The binder in this story, a nanobody, covers a surface made of helices and neighbouring β-strands on the UPF0250 protein CUN60_10795 from Pseudomonadota. Its three binding loops, CDR1, CDR2 and CDR3, meet a mixture of hydrophobic and charged side chains there.

Target sequence: MSENSKMEELLQFPCSFAIKIMGFNHPELIAEVSAIIIKHTEGFNHEKDLQYKLSRAGNYLSITANINATSKAQLDSIYLALNSHPLVKITL

Starting nanobody: QVQLVESGGGLVQAGGSLRLSCTASGYTFEFEAMAWYRQAPGKERELVAAINKYGFPHYADSVKGRFTISRDNTKNTVSLQMDSLKPEDTAVYYCNAINVDDSDDGFSEFWGQGTQVTVSS

Structure prediction before any mutation:
């Protein structure tokens, strides 16, 4: 059984969920990540619900996006879109 | 010193199946993400599949529906089930793992030595 199946059994939707992203330091990164999340959530405001930190070397941004997760299907859609974006190094 | 060791590569006829496995040793922690990359002769290394610690997978378009990535966090093992293999899947397959840390980039990346997969027609 995959870890994805275990997570579904543990999460009780709706719930607060922190999506963590490591992205390349690029001027469009925050806007692009925000656009993906907004497409799949209601009420997401990147000024309120998104925090980021520049890596010490300056090459990456560590992003935390706090969402109201409503289903596993919603989370799957968000992770798929984030993982497909060229500015996203990896989702955590 | 983290070591990633791949196994399961080999020679298979088109339409066949192989299962790759990669186990991490040396330092015991749960990697944030694990992945398989591949590199064919004369080509760039490309992502095949990745899976984060929550179990959310991602696949290259060329392998969707044929390959399945999975991980066992208790053993720090990632596997790639490869079905319906095609000659264009021929490559050296590399295990990859990422740990978030306090390094200058905010993460450390680890690579295995690679395992050869050859799909004959």
């Amino acid at each position: 059984m995959s870890e994805n199946s275990k997570m579904e059994e543990l999460l009780q939707f709706p719930c607060s969920f922190a999506i963590k992203i490591m992205g390349f330091n690029h001027p469009e990164l925050i806007a692009e990540v925000s656009a993906i999340i907004i497409k799949h959530t209601e009420g997401f405001n990147h000024e309120k619900d998104l925090q980021y930190k520049l890596s010490r070397a300056g090459n990456y941004l560590s992003i935390t996006a706090n969402i109201n997760a409503t289903s596993k299907a919603q989370l799957d859609s968000i992770y798929l879109a984030l993982n497909s974006h060229p500015l996203v190094k990896i989702t955590l | 010193q983290v070591q990633l060791v791949e196994s399961g590569g080999g020679l298979v006829q088109a339409g066949g199946s192989l299962r790759l496995s990669c186990t991490a040793s040396g330092y015991t922690f749960e990697f944030e993400a694990m992945a398989w990359y591949r590199q064919a002769p004369g080509k760039e290394r490309e992502l095949v599949a990745a899976i984060n610690k929550y179990g959310f997978p991602h696949y290259a378009d060329s392998v969707k529906g044929r390959f399945t990535i999975s991980r066992d966090n208790t053993k720090n093992t990632v596997s790639l089930q490869m079905d319906s293999l095609k000659p264009e899947d021929t490559a050296v397959y590399y295990c990859n793992a990422i740990n978030v840390d306090d390094s200058d980039d905010g993460f450390s990346e680890f690579w295995g030595q690679g395992t050869q997969v050859t799909v004959s027609s």

Residues are numbered sequentially along each chain, not by an antibody scheme. All structures and binding changes here come from a computer model's assessment of each variant, and none is measured. Each variant is built on, and compared with, the best design so far.

What happens if the binder's Phe107, a CDR3 residue lying against the target's Met22, Tyr60 and Lys89, becomes Asn?

Prediction: Binding is essentially unchanged. Asn107 keeps the Met22 contact and gives up the other ring contacts, but hydrogen bonds to the target's Ser62. Gains and losses may roughly cancel, and the edit is not kept.

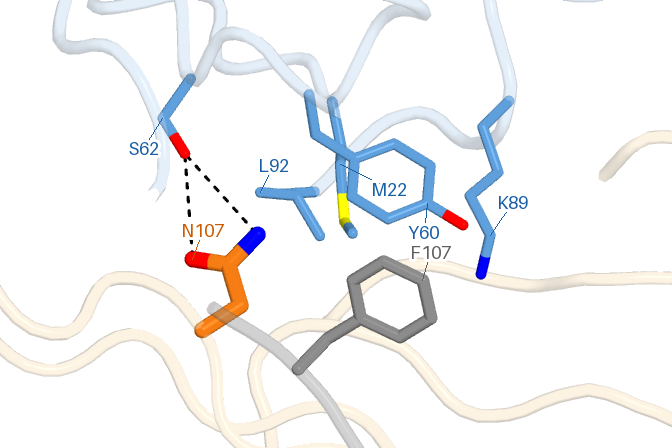
Phe107 to Asn near Met22, Tyr60, Ser62 and Lys89, with the old side chain gray, the new one orange and target residues blue. Throughout, dashed lines are the polar contacts of just the one model drawn; the description keeps to bonds found in a majority of the models.

Val100, also in CDR3, touches Leu92 at the end of the target chain. What does Val100 to Tyr do?

Prediction: The modelled interaction gets weaker. The tyrosine still touches Leu92 and also reaches Met22, so the contacts do not explain the drop. Val100 stays.

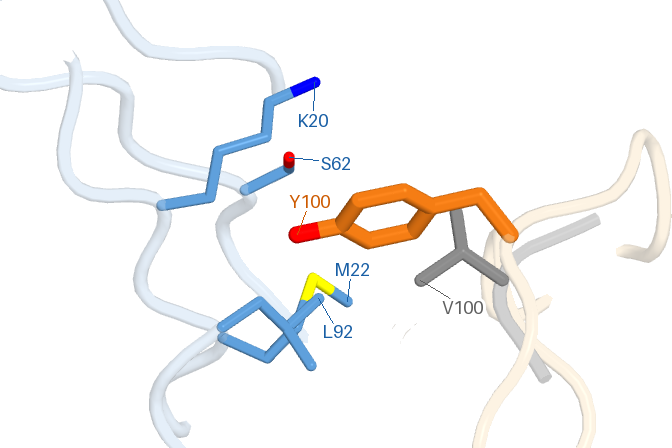
Val100 to Tyr, with the target's Lys20, Met22, Ser62 and Leu92.

Asp104 in CDR3 forms a salt bridge with the target's Arg56 and backbone hydrogen bonds with Arg56 and Ala57. How does Asp104 to Thr fare?

Prediction: Computed binding stays about level. The binder shifts, Thr104 makes a backbone hydrogen bond to the target's Lys53, and framework residue Tyr37 bonds to the target's Lys89. These contacts may make up for the lost salt bridge, but the edit is not carried forward.

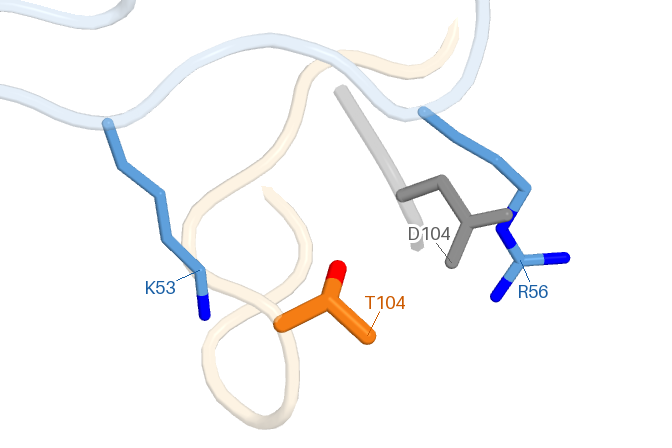
Asp104 to Thr beside the target's Lys53 and Arg56, with the old binder laid onto the new pose.

In CDR2, Phe56 rests on the target's helical residues Met7, Leu75, Asp76 and Tyr79. What comes of Phe56 to Tyr?

Prediction: Predicted binding is greatly improved, and this becomes the best design so far. The ring keeps its neighbours and adds the target's Asn4, while the new hydroxyl hydrogen bonds to Asp76. Tyrosine plausibly suits a hydrophobic patch with an acidic residue at its rim.

Elsewhere, the binder's Asn52 gains a hydrogen bond to the backbone of Leu92, Ala33 and Ala50 meet Leu92 and Ile90 respectively, and CDR3 loses backbone bonds to Arg56 and Ala57. Those changes also appear with Phe107 to Asn, so the hydroxyl is the likelier source of the gain.

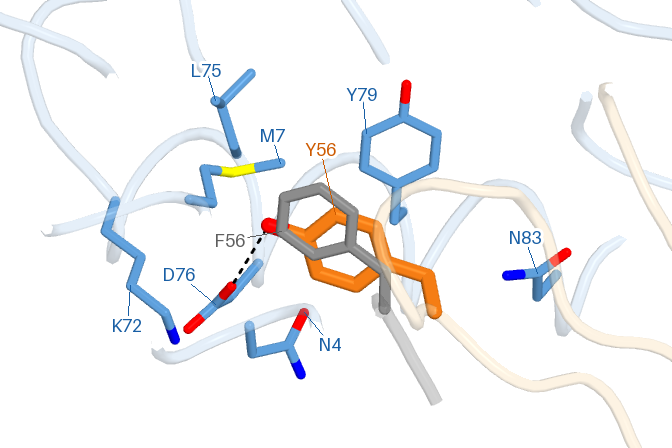
Phe56 to Tyr among the target's Asn4, Met7, Leu75, Asp76 and Tyr79.

With Tyr56 in place, what about Gly106 to Met, at a CDR3 position that only grazes the target's Lys53 and Ser62?

Prediction: Modelled binding is reduced. Met106 lies against the target's Ser55 and nearby CDR3 residues find new contacts, but Asn52 loses its bond to Leu92 and the binder's Ile98 leaves Met22. Glycine may permit a loop shape that a long side chain disturbs, and it is retained.

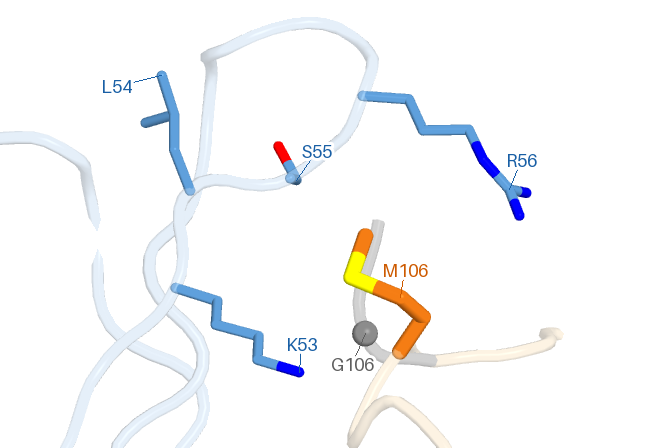
Gly106 to Met, alongside the target's Lys53, Leu54, Ser55 and Arg56.

Pro57 in CDR2 hydrogen bonds through its backbone to the target's Asn83. Does Pro57 to Thr make a difference?

Prediction: Computed binding is much the same. Thr57 only brushes Asn83, while the binder's Ala33 picks up Ile90. The backbone bond seems dispensable here, though with nothing gained the proline stays.

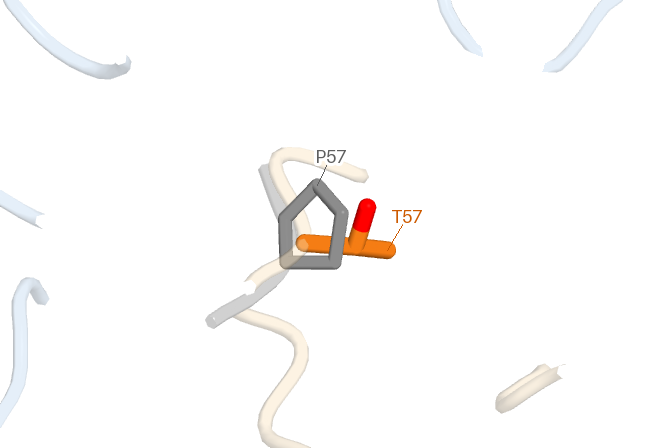
Pro57 to Thr, with no target residue close enough to be drawn.

What follows from combining Glu32 to Arg, Tyr56 to Gly and Phe107 to Gly? Glu32 in CDR1 touches Leu92, Tyr56 sits on the helical patch, and Phe107 now contacts Met22 and Tyr60.

Prediction: Predicted binding falls sharply, and the model cannot place the binder reliably. Removing both aromatic rings probably costs much of the packing, but the charge reversal cannot be separated from that. None of the edits is kept.

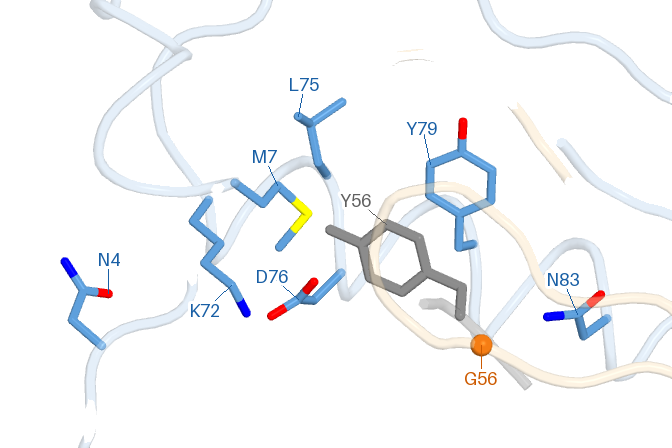
The Tyr56 to Gly edit, with the target's Met7, Leu75, Asp76 and Tyr79.

Ala50 in CDR2 sits against the target's Ile90. What is the effect of Ala50 to Lys?

Prediction: The modelled interaction gets much weaker. Lys50 hydrogen bonds to the backbone of the target's Thr91, but the binder shifts, Asn52 loses its bond to Leu92, and the binder's Tyr54 comes off Met7. A long, charged side chain probably fits poorly in this close hydrophobic contact, so Ala50 remains.

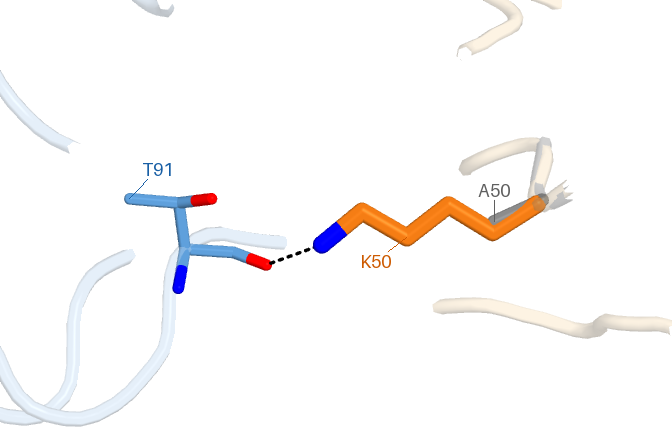
Ala50 to Lys near the target's Thr91, with the old binder laid onto the new pose.

How does Phe107 to His compare, given the phenyl ring's contacts with Met22 and Tyr60?

Prediction: Computed binding is reduced, and the edit is dropped. His107 holds Met22 but not Tyr60, and Ala33 slips off Leu92. Asparagine also lost Tyr60, with no net cost in the starting design, so histidine's lack of a compensating bond to Ser62 may be the difference.

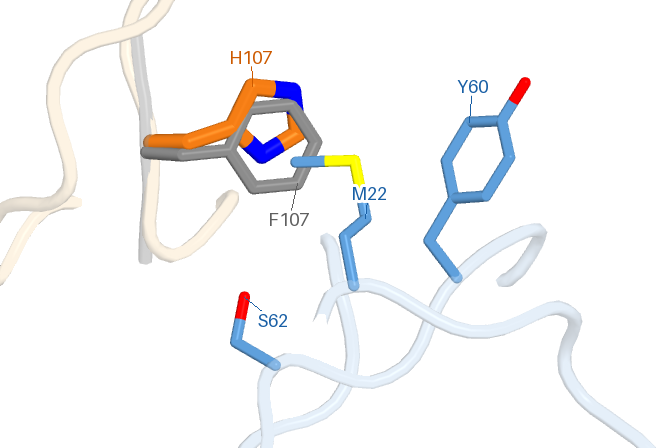
Phe107 to His, with the target's Met22, Tyr60 and Ser62.

Asn52 in CDR2 both touches Leu92 and hydrogen bonds to its backbone. What does Asn52 to Leu bring?

Prediction: Predicted binding is greatly reduced. Leucine still touches Leu92, but its side chain cannot hydrogen bond. The binder moves, parting Ala50 from Ile90 and Tyr54 from Met7. The polar amide may help seat CDR2 against the end of the target chain, and it is kept.

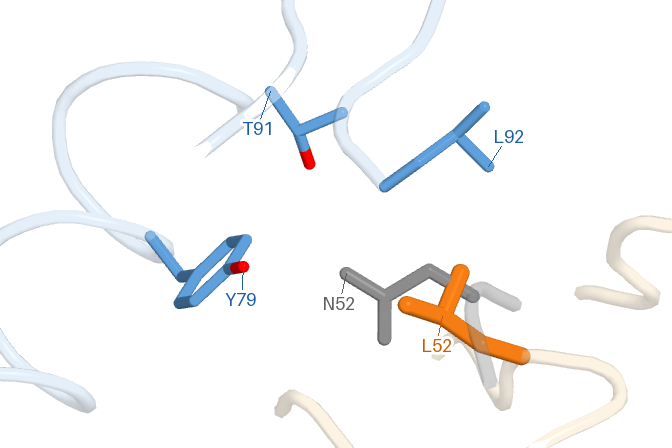
Asn52 to Leu beside the target's Tyr79, Thr91 and Leu92.

Tyr56 spans the target's Asn4, Met7, Leu75 and Tyr79 while bonding to Asp76. What happens with Tyr56 to His?

Prediction: The modelled interaction weakens considerably, so tyrosine stays. His56 still bonds to Asp76, yet its packing shrinks to Met7 and Tyr79, and Asn52 loses its bond to Leu92. The Asp76 bond alone appears insufficient without a larger, more hydrophobic ring filling the patch.

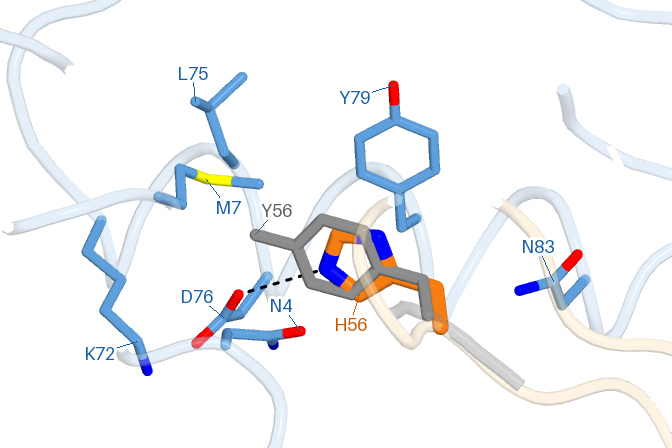
Tyr56 to His among the target's Asn4, Met7, Leu75, Asp76 and Tyr79.

What about Ala33 to Asn, Gly55 to Lys and Phe107 to Tyr together? Ala33 in CDR1 touches Leu92, Gly55 in CDR2 skims the target's Glu3 and Asn4, and Phe107 lies on Met22 and Tyr60.

Prediction: Computed binding drops steeply, and the set is discarded. Asn33 keeps Leu92, Lys55 hardly reaches Met7, and Tyr107 contacts Met22, Ile90 and Lys89, hydrogen bonding to the lysine. However, the binder shifts, loosening the CDR2 contacts at Ala50, Asn52 and Tyr54. That may outweigh the gains, though no single edit can be blamed.

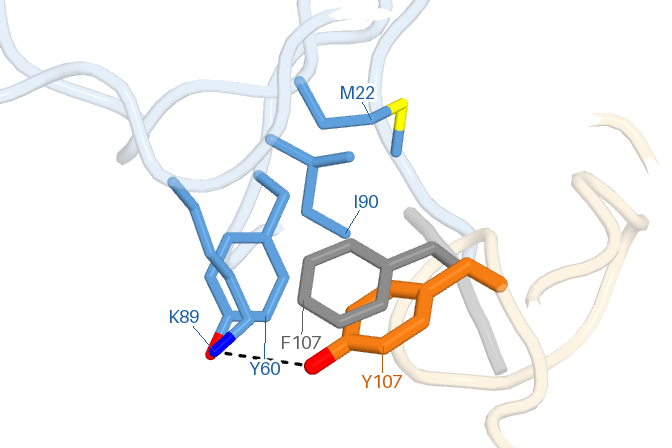
The Phe107 to Tyr edit near the target's Met22, Tyr60, Lys89 and Ile90, with the old binder laid onto the new pose.

How does Tyr56 to Val play out, replacing the ring that covers the helical patch and bonds to Asp76?

Prediction: Modelled binding is much reduced. Val56 reaches only Tyr79, and both Asn52 and Pro57 lose their hydrogen bonds. A new salt bridge from the binder's Glu109 to Lys89 does not compensate. Valine is hydrophobic but probably too short to span the patch, and Tyr56 is retained.

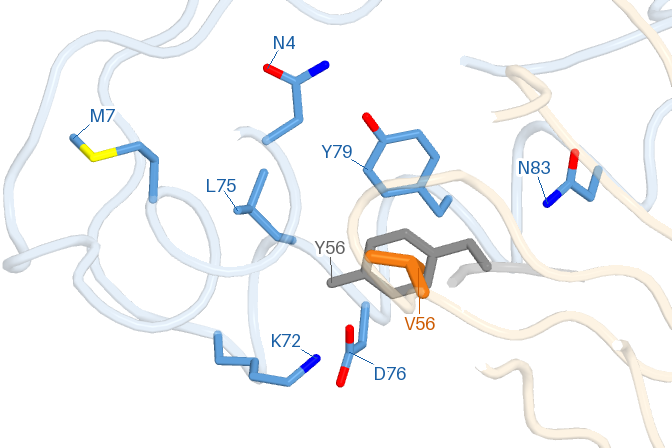
Tyr56 to Val, with the target's Met7, Leu75, Asp76 and Tyr79.

Asp104 still leans on the target's Arg56 and forms a salt bridge with it. What results from Asp104 to Trp?

Prediction: The computed interaction gets far weaker, and the edit is set aside. Trp104 lies against a different patch, the target's Lys20, Ser62 and Leu92, while Ala33 and Asn52 lose interactions with Leu92 and Ile98 leaves Met22. Threonine gave up the salt bridge without penalty in the starting design, so disruption by the bulky ring is a likelier cause than the lost charge.

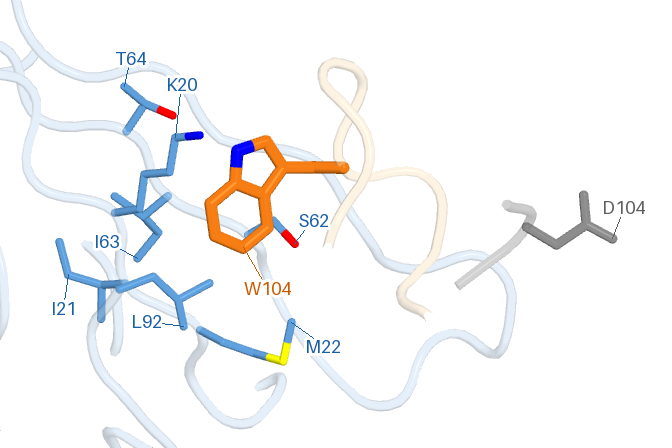
Asp104 to Trp near the target's Lys20, Met22, Ser62 and Leu92, with the old binder laid onto the new pose.

What if Asn52 to Tyr, His58 to Arg and Asp105 to His come together? Asn52 bonds to Leu92, His58 in CDR2 touches Asn83 and bonds to its backbone, and Asp105 in CDR3 touches Ser55 and bonds to the backbone of Arg56.

Prediction: Predicted binding is far lower, and no dependable arrangement of the complex emerges. The earlier leucine result makes position 52 a suspect, but this variant cannot isolate it. All the original residues stay.

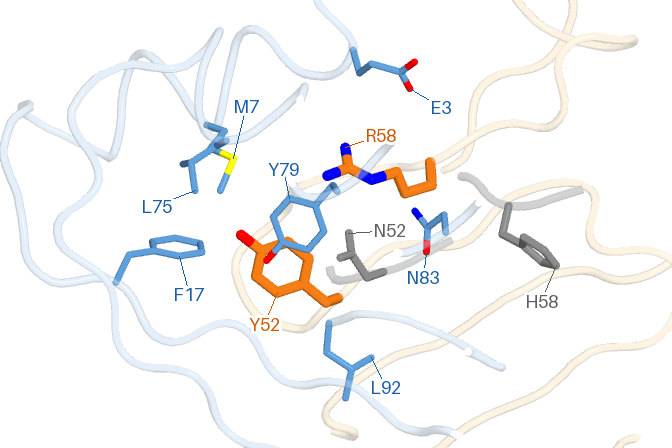
The Asn52 to Tyr and His58 to Arg edits, with the target's Met7, Tyr79, Asn83 and Leu92.

Tyr54 in CDR2 rests on the target's Met7 and Phe17, Asp102 in CDR3 just brushes Lys53, and Asp105 holds Ser55 and Arg56. What do Tyr54 to Phe, Asp102 to Phe and Asp105 to Leu do as a group?

Prediction: The modelled interaction is much weaker, and the group is rejected. Phe54 keeps its partners and adds Leu92, Phe102 meets Lys20, and Leu105 moves to Lys53 and Ser62, giving up the Arg56 bond. Removing acidic residues beside a basic stretch of the target may be costly, although the individual effects are unknown.

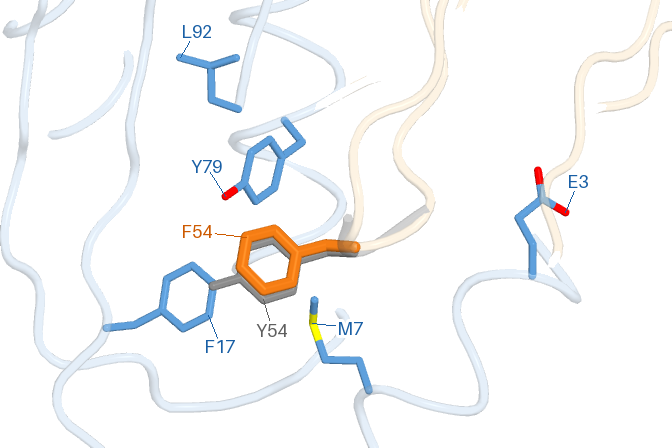
The Tyr54 to Phe edit, with the target's Met7, Phe17, Tyr79 and Leu92.

What is the effect of His58 to Lys, Val100 to Trp and Phe107 to Ile? Beforehand, His58 engages Asn83, Val100 touches Leu92, and Phe107 contacts Met22 and Tyr60.

Prediction: Predicted binding is improved, and all of these edits are carried forward. Lys58 touches Asn83 and Lys89 and hydrogen bonds to the backbone of the target's Val88 and Lys89. Trp100 covers Lys20, Ser62 and Leu92, while Ile107 keeps Met22. Asn52 trades its hydrogen bond to Leu92 for one to Thr91.

Lysine's reach and tryptophan's broad face could both help, but neither is tested alone. Since tyrosine at position 100 lowered computed binding, bulk by itself is an unlikely explanation.

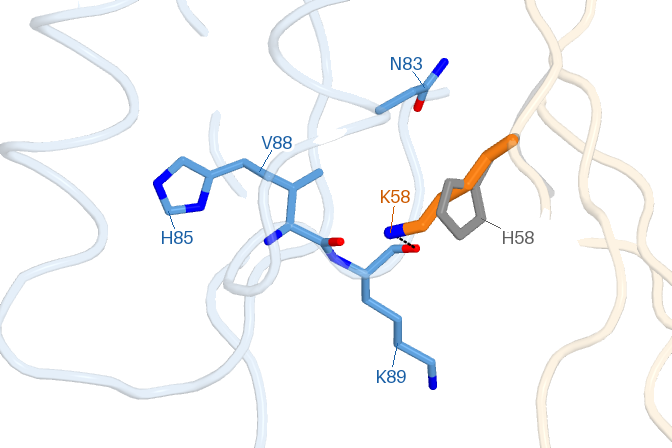
The His58 to Lys edit beside the target's Asn83, His85, Val88 and Lys89.

This variant is the best design overall, carrying Phe56 to Tyr, His58 to Lys, Val100 to Trp and Phe107 to Ile. The model is confident in its interface, and predicted binding is far stronger than at the start.

Final nanobody: QVQLVESGGGLVQAGGSLRLSCTASGYTFEFEAMAWYRQAPGKERELVAAINKYGYPKYADSVKGRFTISRDNTKNTVSLQMDSLKPEDTAVYYCNAINWDDSDDGISEFWGQGTQVTVSS

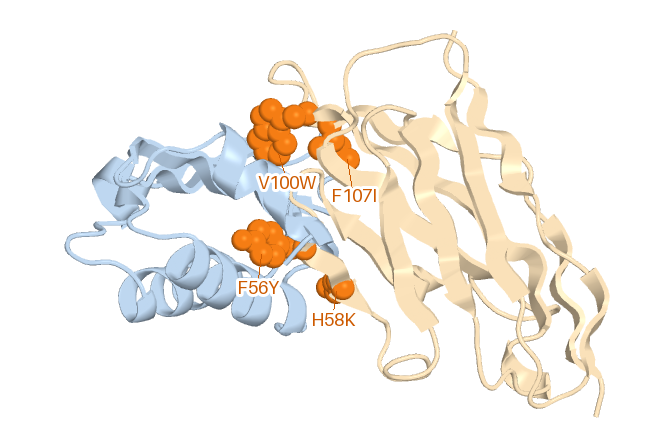
The final complex, with the target pale blue, the binder pale orange and the side chains that differ from the start as orange spheres.

So what does this target want from a binder? Above all, the predictions favor tyrosine at binder position 56, with a ring to cover the target's Met7, Leu75 and Tyr79 and a hydroxyl for Asp76. Phenylalanine, histidine and valine all fall well short. Nearby, they favor a small Ala50 against Ile90 and a polar Asn52 beside Thr91 and Leu92, with the Tyr54 ring resting on Met7 and Phe17.

Lys58, Trp100 and Ile107 are favored as a set, supplying backbone hydrogen bonds at the target's Val88 and Lys89 and packing on Leu92 and Met22. The best design also retains Gly106 and the acidic Asp104 and Asp105 near the target's Arg56, though the salt bridge appears replaceable. The predictions argue against lysine at 50, leucine at 52, tyrosine at 100, tryptophan at 104, methionine at 106 and histidine at 107. Several of these make new contacts of their own, but in the models that counts for little when the binder loses its established hold on Leu92 or Met7.